Sequence changes in an antibody Fv designed against a glutaredoxin-related protein

The target, a glutaredoxin-related protein from Garciella nitratireducens: MMVYGSYLCSSCIEMQEYFETHSIDYTFYDITLDLQAVKRFLKLREESPIFDEVKKEGKIGIHTIIIGEEMILDFWEKQIERLNQLLK

The starting antibody Fv: VH: QVQLQQPGAELVRPGASVKLSCKASGYDFTYSMMNWFKQRPDQGLEWIGRIFPLSSLIHYNQKFKDKAILTVDRSSSTAYMQLSSLTSEDSAVYYCTRYPLGSKLGLALDYWGQGTSVTVSS VL: DVVMTQTPLSLPVSLGDQASISCRSSQTLLQLIGISSLHWYLQKPGQSPKLLIYKVSNRFSGVPDRFSGSGSGTDFTLKISRVEAEDLGVYFCSQAFGYLVTFGGGTKLEIK

A model of the two together, with the target as the first chain:
């Protein structure tokens, strides 16, 4: 599971704490402090229609969770059941 | 090698405040949570809270939210805990211990300071 | 709040004995993948706690293989296959499920 977010974003830190305490394996890509993570994230954001509403609202679109070909945008707590199904 | 340096003892008066320090070395301080614990012989280990040094995001145990304030000085790799309105119930050993964010250890606490013995005397 | 209950409170042993320490949580510690954030520590007299076992059964670096952890749900066990003098002290279990970190009350392993 890949996660694009920011160490400066409190919800991103809380999400990582959730993953750590629930034994969910993840790789975190920090788009604030890692230029290669920014470049990868911007490419995803330009190429995927899932970001269309985020772009329209002028938002960054973090945190973004990637599981295989599936993407989950926005506050992961609202989509915990979806996350659990995809990790099965 | 990972080290967390704490002063050995603090003697304080009731009603005063104390600021305990935990100086870190041998690892990336800014990306590791710093946890604080209270240990009394009759109550074992109590988790006070943790702070993420990069962002200063803090989670407190609700029991300690009005007692403890967690801060960091990133330039000196030092974590602080201020305890306020001290009473005899605050006499304990206080530990700092680190958790590298993303380590996948489930908040298992691998390195501990030696502890600061706080004595509140009338 | 998750309450961690350890039994026994005191466990007197002879050197070379097998020892077994129980930890019970007030709520299930089930995970998405079935691995609970349940950990074991040893605190020797005058020392800080030291990590022994993390995530139920994983030995931390430098921990001898005579230490083993098991369990699931609400019931967890630490076993020492053959007690040595350096194993004496107070054992704690802990959990971090739900952001609050809680410790058991401790089990004192001591000589008969």
């Amino acid at each position: 599971m890949m996660v694009y977010g920011s160490y400066l974003c409190s919800s991103c830190i809380e999400m990582q704490e959730y993953f750590e305490t629930h034994s969910i394996d993840y790789t975190f890509y920090d788009i604030t402090l890692d230029l290669q993570a920014v470049k990868r994230f911007l490419k995803l954001r330009e190429e995927s229609p899932i970001f269309d509403e985020v772009k329209k609202e002028g938002k960054i679109g973090i945190h973004t969770i990637i599981i295989g070909e599936e993407m989950i945008l926005d506050f992961w707590e609202k989509q915990i059941e979806r996350l659990n199904q995809l990790l099965k | 090698q990972v080290q967390l340096q704490q002063p050995g003892a603090e003697l304080v008066r009731p009603g005063a405040s104390v600021k305990l320090s935990c100086k870190a070395s041998g690892y990336d301080f800014t990306y590791s949570m710093m946890n604080w614990f209270k240990q009394r012989p009759d109550q074992g280990l109590e988790w006070i809270g943790r702070i993420f040094p990069l962002s200063s995001l803090i989670h407190y145990n609700q029991k300690f939210k009005d007692k403890a304030i967690l801060t960091v000085d990133r330039s000196s790799s030092t974590a602080y805990m201020q305890l306020s309105s001290l009473t005899s119930e605050d006499s304990a050993v206080y530990y700092c211990t680190r958790y590298p964010l993303g380590s996948k250890l489930g908040l298992a606490l691998d390195y501990w300071g030696q502890g600061t013995s706080v004595t509140v005397s009338s | 709040d998750v309450v961690m209950t350890q039994t026994p409170l005191s466990l007197p042993v002879s050197l070379g004995d097998q020892a077994s320490i129980s930890c019970r949580s007030s709520q299930t510690l089930l995970q998405l993948i079935g691995i609970s954030s349940l950990h074991w520590y040893l605190q020797k007299p005058g020392q800080s706690p030291k990590l022994l076992i993390y995530k139920v059964s994983n030995r931390f670096s430098g921990v001898p293989d005579r230490f083993s952890g098991s369990g699931s749900g609400t019931d967890f066990t630490l076993k020492i296959s053959r007690v040595e003098a350096e194993d004496l002290g107070v054992y704690f279990c802990s959990q971090a499920f739900g952001y609050l970190v809680t410790f058991g009350g401790g089990t004192k392993l001591e000589i008969k």

The site is a helical stretch of the target bearing Ile13, Glu17, Glu20 and Thr21, flanked by loops around Tyr7 and Ser23. Heavy CDR-H1 and CDR-H2 cover Tyr7, Ile13 and Glu17, CDR-H3 meets Glu20, and the light chain lies around Thr21 to Ser23. Binder residues are labelled heavy or light and numbered sequentially along each chain; unlabelled residues are the target's. All structures and outcomes here are model predictions rather than experimental findings. Each variant is compared with the parent sequence, the best design up to that point.

Heavy F52Y, L101G and L107G with light I33V are predicted to destabilize the complex greatly. In the parent sequence, heavy Phe52 lies against Tyr7 and Ile13, heavy Leu101 against Tyr7 and Gln16, heavy Leu107 against Thr21, and light Ile33 against Ser23. The variant has no reliable pose, but the glycines plausibly remove packing and loosen CDR-H3.

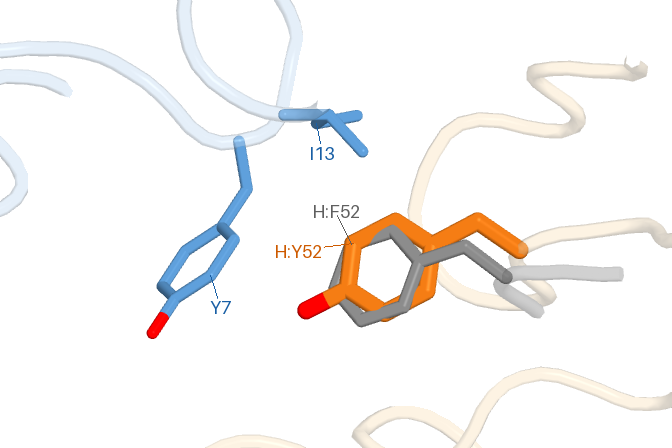
Heavy F52Y, with the old side chain in gray, the new one in orange, and target Tyr7 and Ile13 in blue. Each close-up shows one of several predicted models, with close polar atoms joined by dashes; the text counts only contacts that most of the models share.

Pairing heavy G106L with light A96G is expected to hurt badly. The original residues only graze Glu20 and Thr21, respectively, and the variant cannot be placed with confidence, so the contacts do not explain the loss.

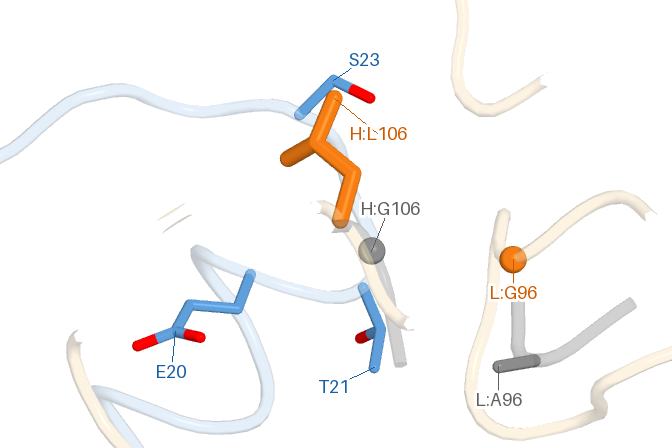
Heavy G106L and light A96G near target Glu20, Thr21 and Ser23.

Heavy M33F, F52H and K104G with light L32K leave predicted stability about the same. Heavy Phe33 reaches Ile13 as well as Glu17, while heavy His52 keeps Ile13 but loses Tyr7. Heavy Gly104 gives up Asp25 and Tyr26 yet retains the backbone hydrogen bond to Glu20, and light Lys32 largely withdraws from Ile24 and Asn84. New packing elsewhere, against Leu33 and Glu14, may offset these losses. The changes are not kept.

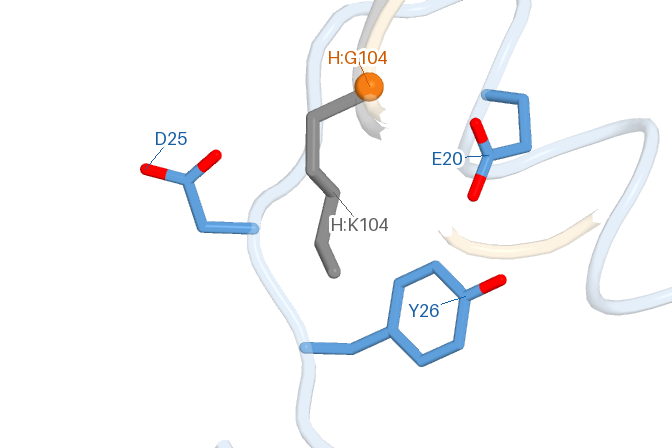
Heavy K104G beside target Glu20, Asp25 and Tyr26.

Severe destabilization is predicted for heavy G102L with light I35L. The replaced residues hydrogen-bond through their backbones to Glu20 and Ser23, respectively. No dependable pose emerges, though a leucine in place of the glycine may keep CDR-H3 from approaching the helix closely.

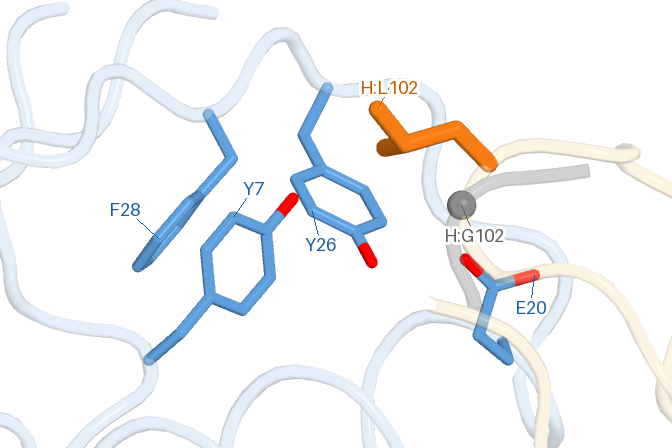
Heavy G102L among target Tyr7, Glu20, Tyr26 and Phe28.

A variant combining heavy G106L with light A96S, F97T and Y99A is expected to hurt greatly. Of the original residues, only light Phe97 packs firmly, against His22; the others skim the target. The new arrangement is uncertain, and either the added bulk in CDR-H3 or the loss of aromatic rings from CDR-L3 could be responsible.

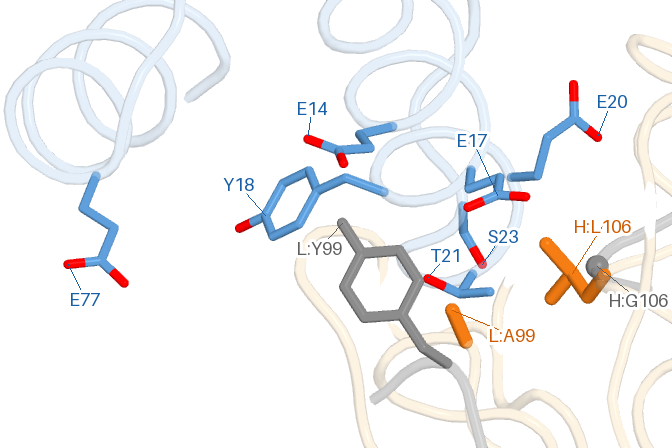
Heavy G106L and light Y99A with target Glu14, Glu17, Glu20 and Thr21.

With heavy K104W and light Y99L, the complex is predicted to be strongly destabilized. Heavy Lys104 lies along Asp25 and Tyr26 and hydrogen-bonds to the latter's backbone, whereas light Tyr99 makes only glancing contact. Glycine was tolerated at heavy 104 in another combination, so losing lysine seems an incomplete explanation, and there is no trustworthy pose to supply another.

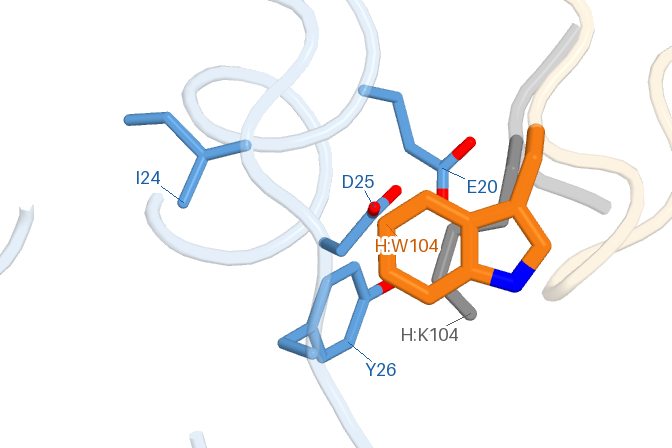
Heavy K104W, laid onto the parent's pose, near target Glu20, Ile24, Asp25 and Tyr26.

Heavy L57Y with light I33T is predicted to stabilize the complex. In CDR-H2, heavy Tyr57 keeps the leucine's contacts with Ser10 and Ile13, extends to Glu14 and Glu17, and hydrogen-bonds to Glu17. A ring tipped with a hydroxyl plausibly suits this patch, where nonpolar surface adjoins acidic side chains. In CDR-L1, light Thr33 trades packing against Ser23 for a hydrogen bond to the His22 backbone, while light Ile35 loses its bond to Ser23. Both changes enter the parent sequence.

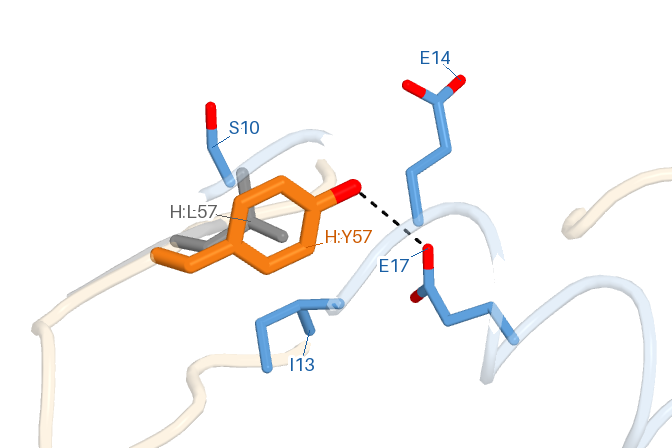
Heavy L57Y beside target Ser10, Ile13, Glu14 and Glu17.

Heavy Y99R and G106H together are expected to hurt severely. Both positions face Glu20, which heavy Tyr99 packs against and hydrogen-bonds to, and which heavy Gly106 merely brushes. Arginine might seem a natural partner for glutamate, but this variant yields no reliable pose in which to judge the pairing.

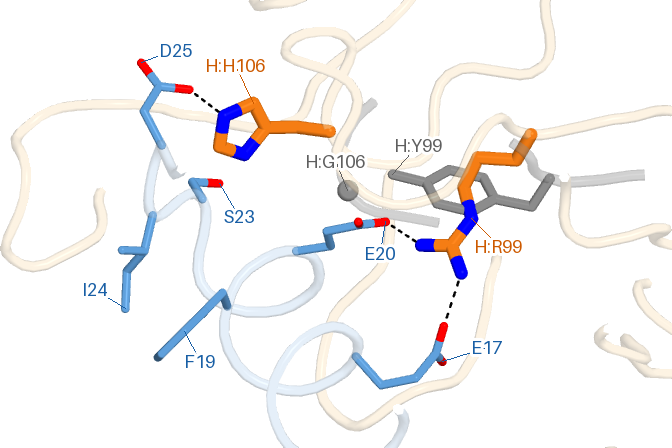
Heavy G106H and Y99R near target Glu17, Glu20, Ser23 and Asp25.

Introducing heavy Y31R and S55H is predicted to destabilize the complex. Heavy Arg31 finds no lasting partner where the tyrosine rested on Tyr7. Heavy His55 meets Tyr7 and Ile13 instead of Leu8, but heavy Phe52 loses Tyr7 and heavy Leu101 loses Ile13. The histidine apparently cannot make up for the disturbed packing around this patch.

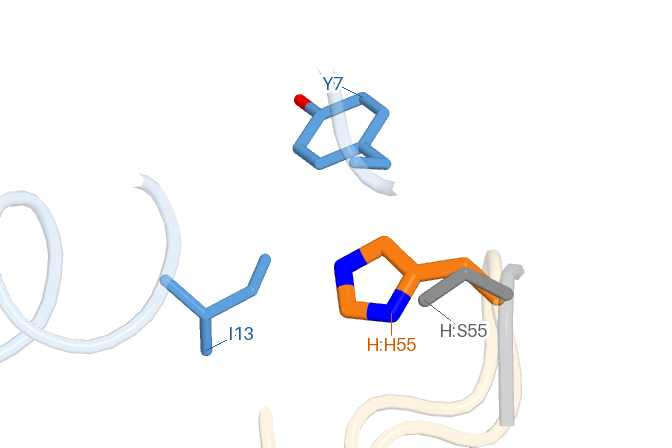
Heavy S55H near target Tyr7 and Ile13, with the parent laid onto the new pose.

The variant carrying heavy Y99K and K104H is expected to hurt a great deal. Heavy Lys99 loses the tyrosine's hold on Glu20, and heavy Tyr57 shifts its hydrogen bond from Glu17 to Glu14. Heavy His104 gains packing against Asp25 and Tyr26, where the parent's lysine now sits loosely. These peripheral gains probably count for less than the losses at the central glutamates.

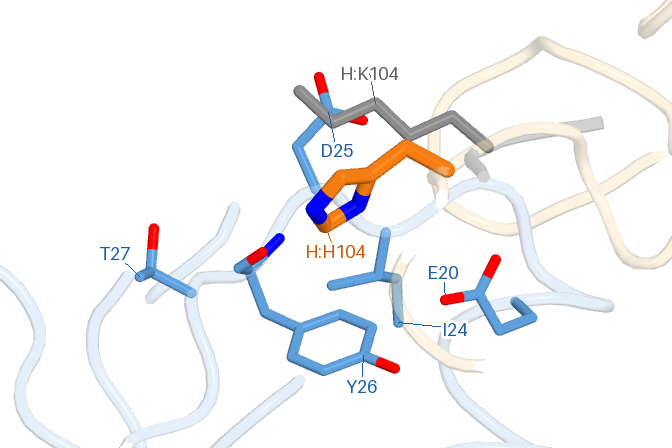
Heavy K104H with target Glu20, Asp25, Tyr26 and Thr27.

For heavy Y99N with light Q31R, the prediction is a large destabilization. The changes replace the tyrosine on Glu20 and a glutamine that bonds to the Thr21 backbone and rests against His22. Asparagine may be too short and arginine too long to reproduce these contacts, although the pose is too uncertain to tell.

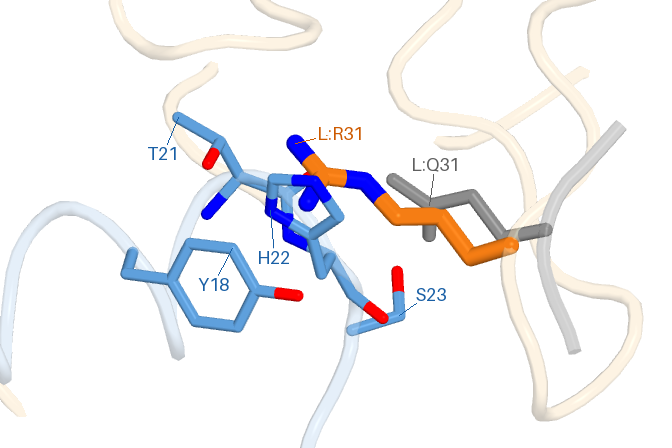
Light Q31R, laid onto the parent's pose, near target Tyr18, Thr21, His22 and Ser23.

Heavy F52H and G106N together are expected to help. Heavy His52 preserves ring packing against Tyr7 and Ile13, while heavy Asn106 packs against and hydrogen-bonds to Ser23, which the glycine did not reach. A small amide plausibly suits this polar loop. Heavy Gly102 also gains a backbone bond to Tyr26, although light Ser37 loses its bond to Thr21. Both changes are carried forward.

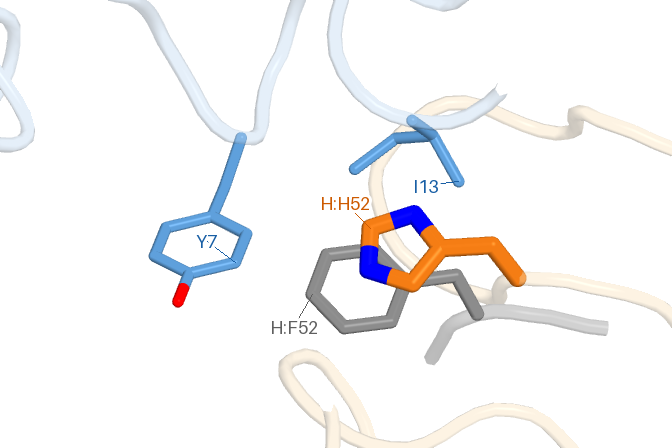
Heavy F52H beside target Tyr7 and Ile13.

Combining heavy Y99R with L107G is predicted to destabilize the complex. Heavy Arg99 forms a salt bridge with Glu20 and touches Glu17, but heavy Gly107 gives up the leucine's packing against Thr21, and heavy Leu101 loses Gln16. The charge pair seems insufficient to replace the tyrosine ring and the leucine together.

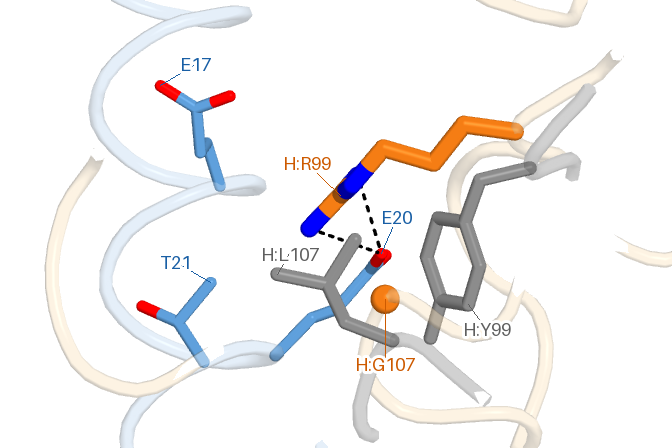
Heavy Y99R and L107G with target Glu17, Glu20 and Thr21.

Heavy L54G and L107W with light L32K and S37P are predicted to stabilize the complex. Where leucine met only Thr21, heavy Trp107 spans Glu17, Glu20 and Thr21 and hydrogen-bonds to the threonine. Heavy Gly54 sheds most of its contact with Tyr7 and Leu8, but neighbouring heavy Ser55 gains a backbone-to-backbone bond with Tyr7, perhaps because glycine lets the loop settle closer. Light Lys32 and Pro37 release Asn84 and Ser23, respectively, suggesting that the gain comes from the heavy chain. All four changes join the parent sequence.

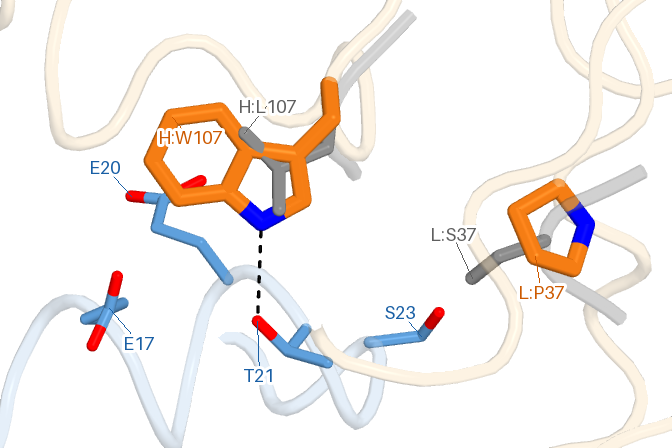
Heavy L107W and light S37P near target Glu17, Glu20, Thr21 and Ser23.

Heavy H52Y, Y57H and W107H with light Y99M are expected to hurt greatly. The new histidines keep the hydrogen bonds to Glu17 and Thr21, but neither packs against Glu17, and heavy His57 also loses Ser10. Light Met99 loses Thr21, and heavy Tyr52 keeps its position's contacts while heavy Tyr31 leaves Tyr7. Hydrogen bonds alone appear inadequate without broad rings covering the helix.

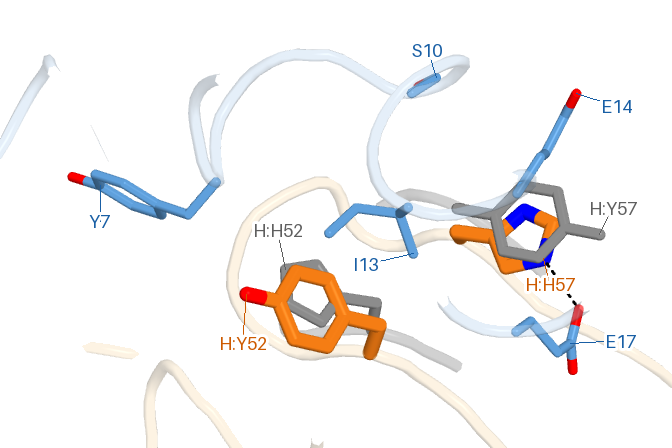
Heavy Y57H and H52Y with target Tyr7, Ser10, Ile13, Glu14 and Glu17.

Destabilization is predicted for light Q31S with A96F. Light Ser31 only grazes Ser23, whereas the glutamine bonded to it and to the Thr21 backbone and lay against His22. Light Phe96 reaches Thr21, but heavy Trp107 loses its packing there. The serine is probably too short, and the new ring may compete with the tryptophan.

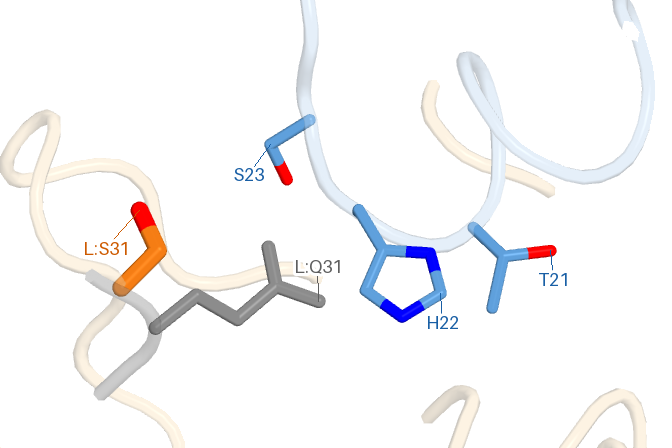
Light Q31S beside target Thr21, His22 and Ser23.

The best design carries heavy F52H, L54G, L57Y, G106N and L107W with light L32K, I33T and S37P. It is predicted to form a much more stable complex than the starting Fv, with moderate confidence in the modelled interface.

Its sequence: VH: QVQLQQPGAELVRPGASVKLSCKASGYDFTYSMMNWFKQRPDQGLEWIGRIHPGSSYIHYNQKFKDKAILTVDRSSSTAYMQLSSLTSEDSAVYYCTRYPLGSKLNWALDYWGQGTSVTVSS VL: DVVMTQTPLSLPVSLGDQASISCRSSQTLLQKTGISPLHWYLQKPGQSPKLLIYKVSNRFSGVPDRFSGSGSGTDFTLKISRVEAEDLGVYFCSQAFGYLVTFGGGTKLEIK

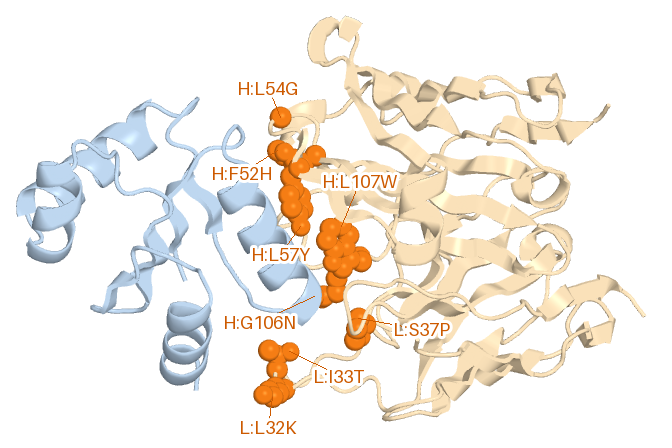
The whole final complex, with the target in pale blue, the binder in pale orange and the changed side chains as orange spheres.

No change was tested alone, so preferences at single positions are inferences. The predictions favor large aromatic side chains that both cover the helix and hydrogen-bond to it: heavy Tyr57 at Glu17, heavy Tyr99 at Glu20 and heavy Trp107 at Thr21. Heavy Arg50 and His59, never varied, add polar contacts with Glu17. Beside target Tyr7, the favored design has rings at heavy 31 and 52 and a close backbone approach through heavy Gly54 and Ser55. Toward Ser23, it has amides at heavy 106 and light 31, with heavy Gly102 offering its backbone to Glu20 and Tyr26.

The predictions disfavor combinations that replace heavy Tyr99, even with a positive charge facing glutamate, or that put glycine or histidine at heavy 107, leucine at heavy 102, leucine or histidine at heavy 106, or tyrosine at heavy 52. Variants replacing light Gln31 also fare poorly. On this acidic surface, they favor close packing joined to hydrogen bonding over added positive charge.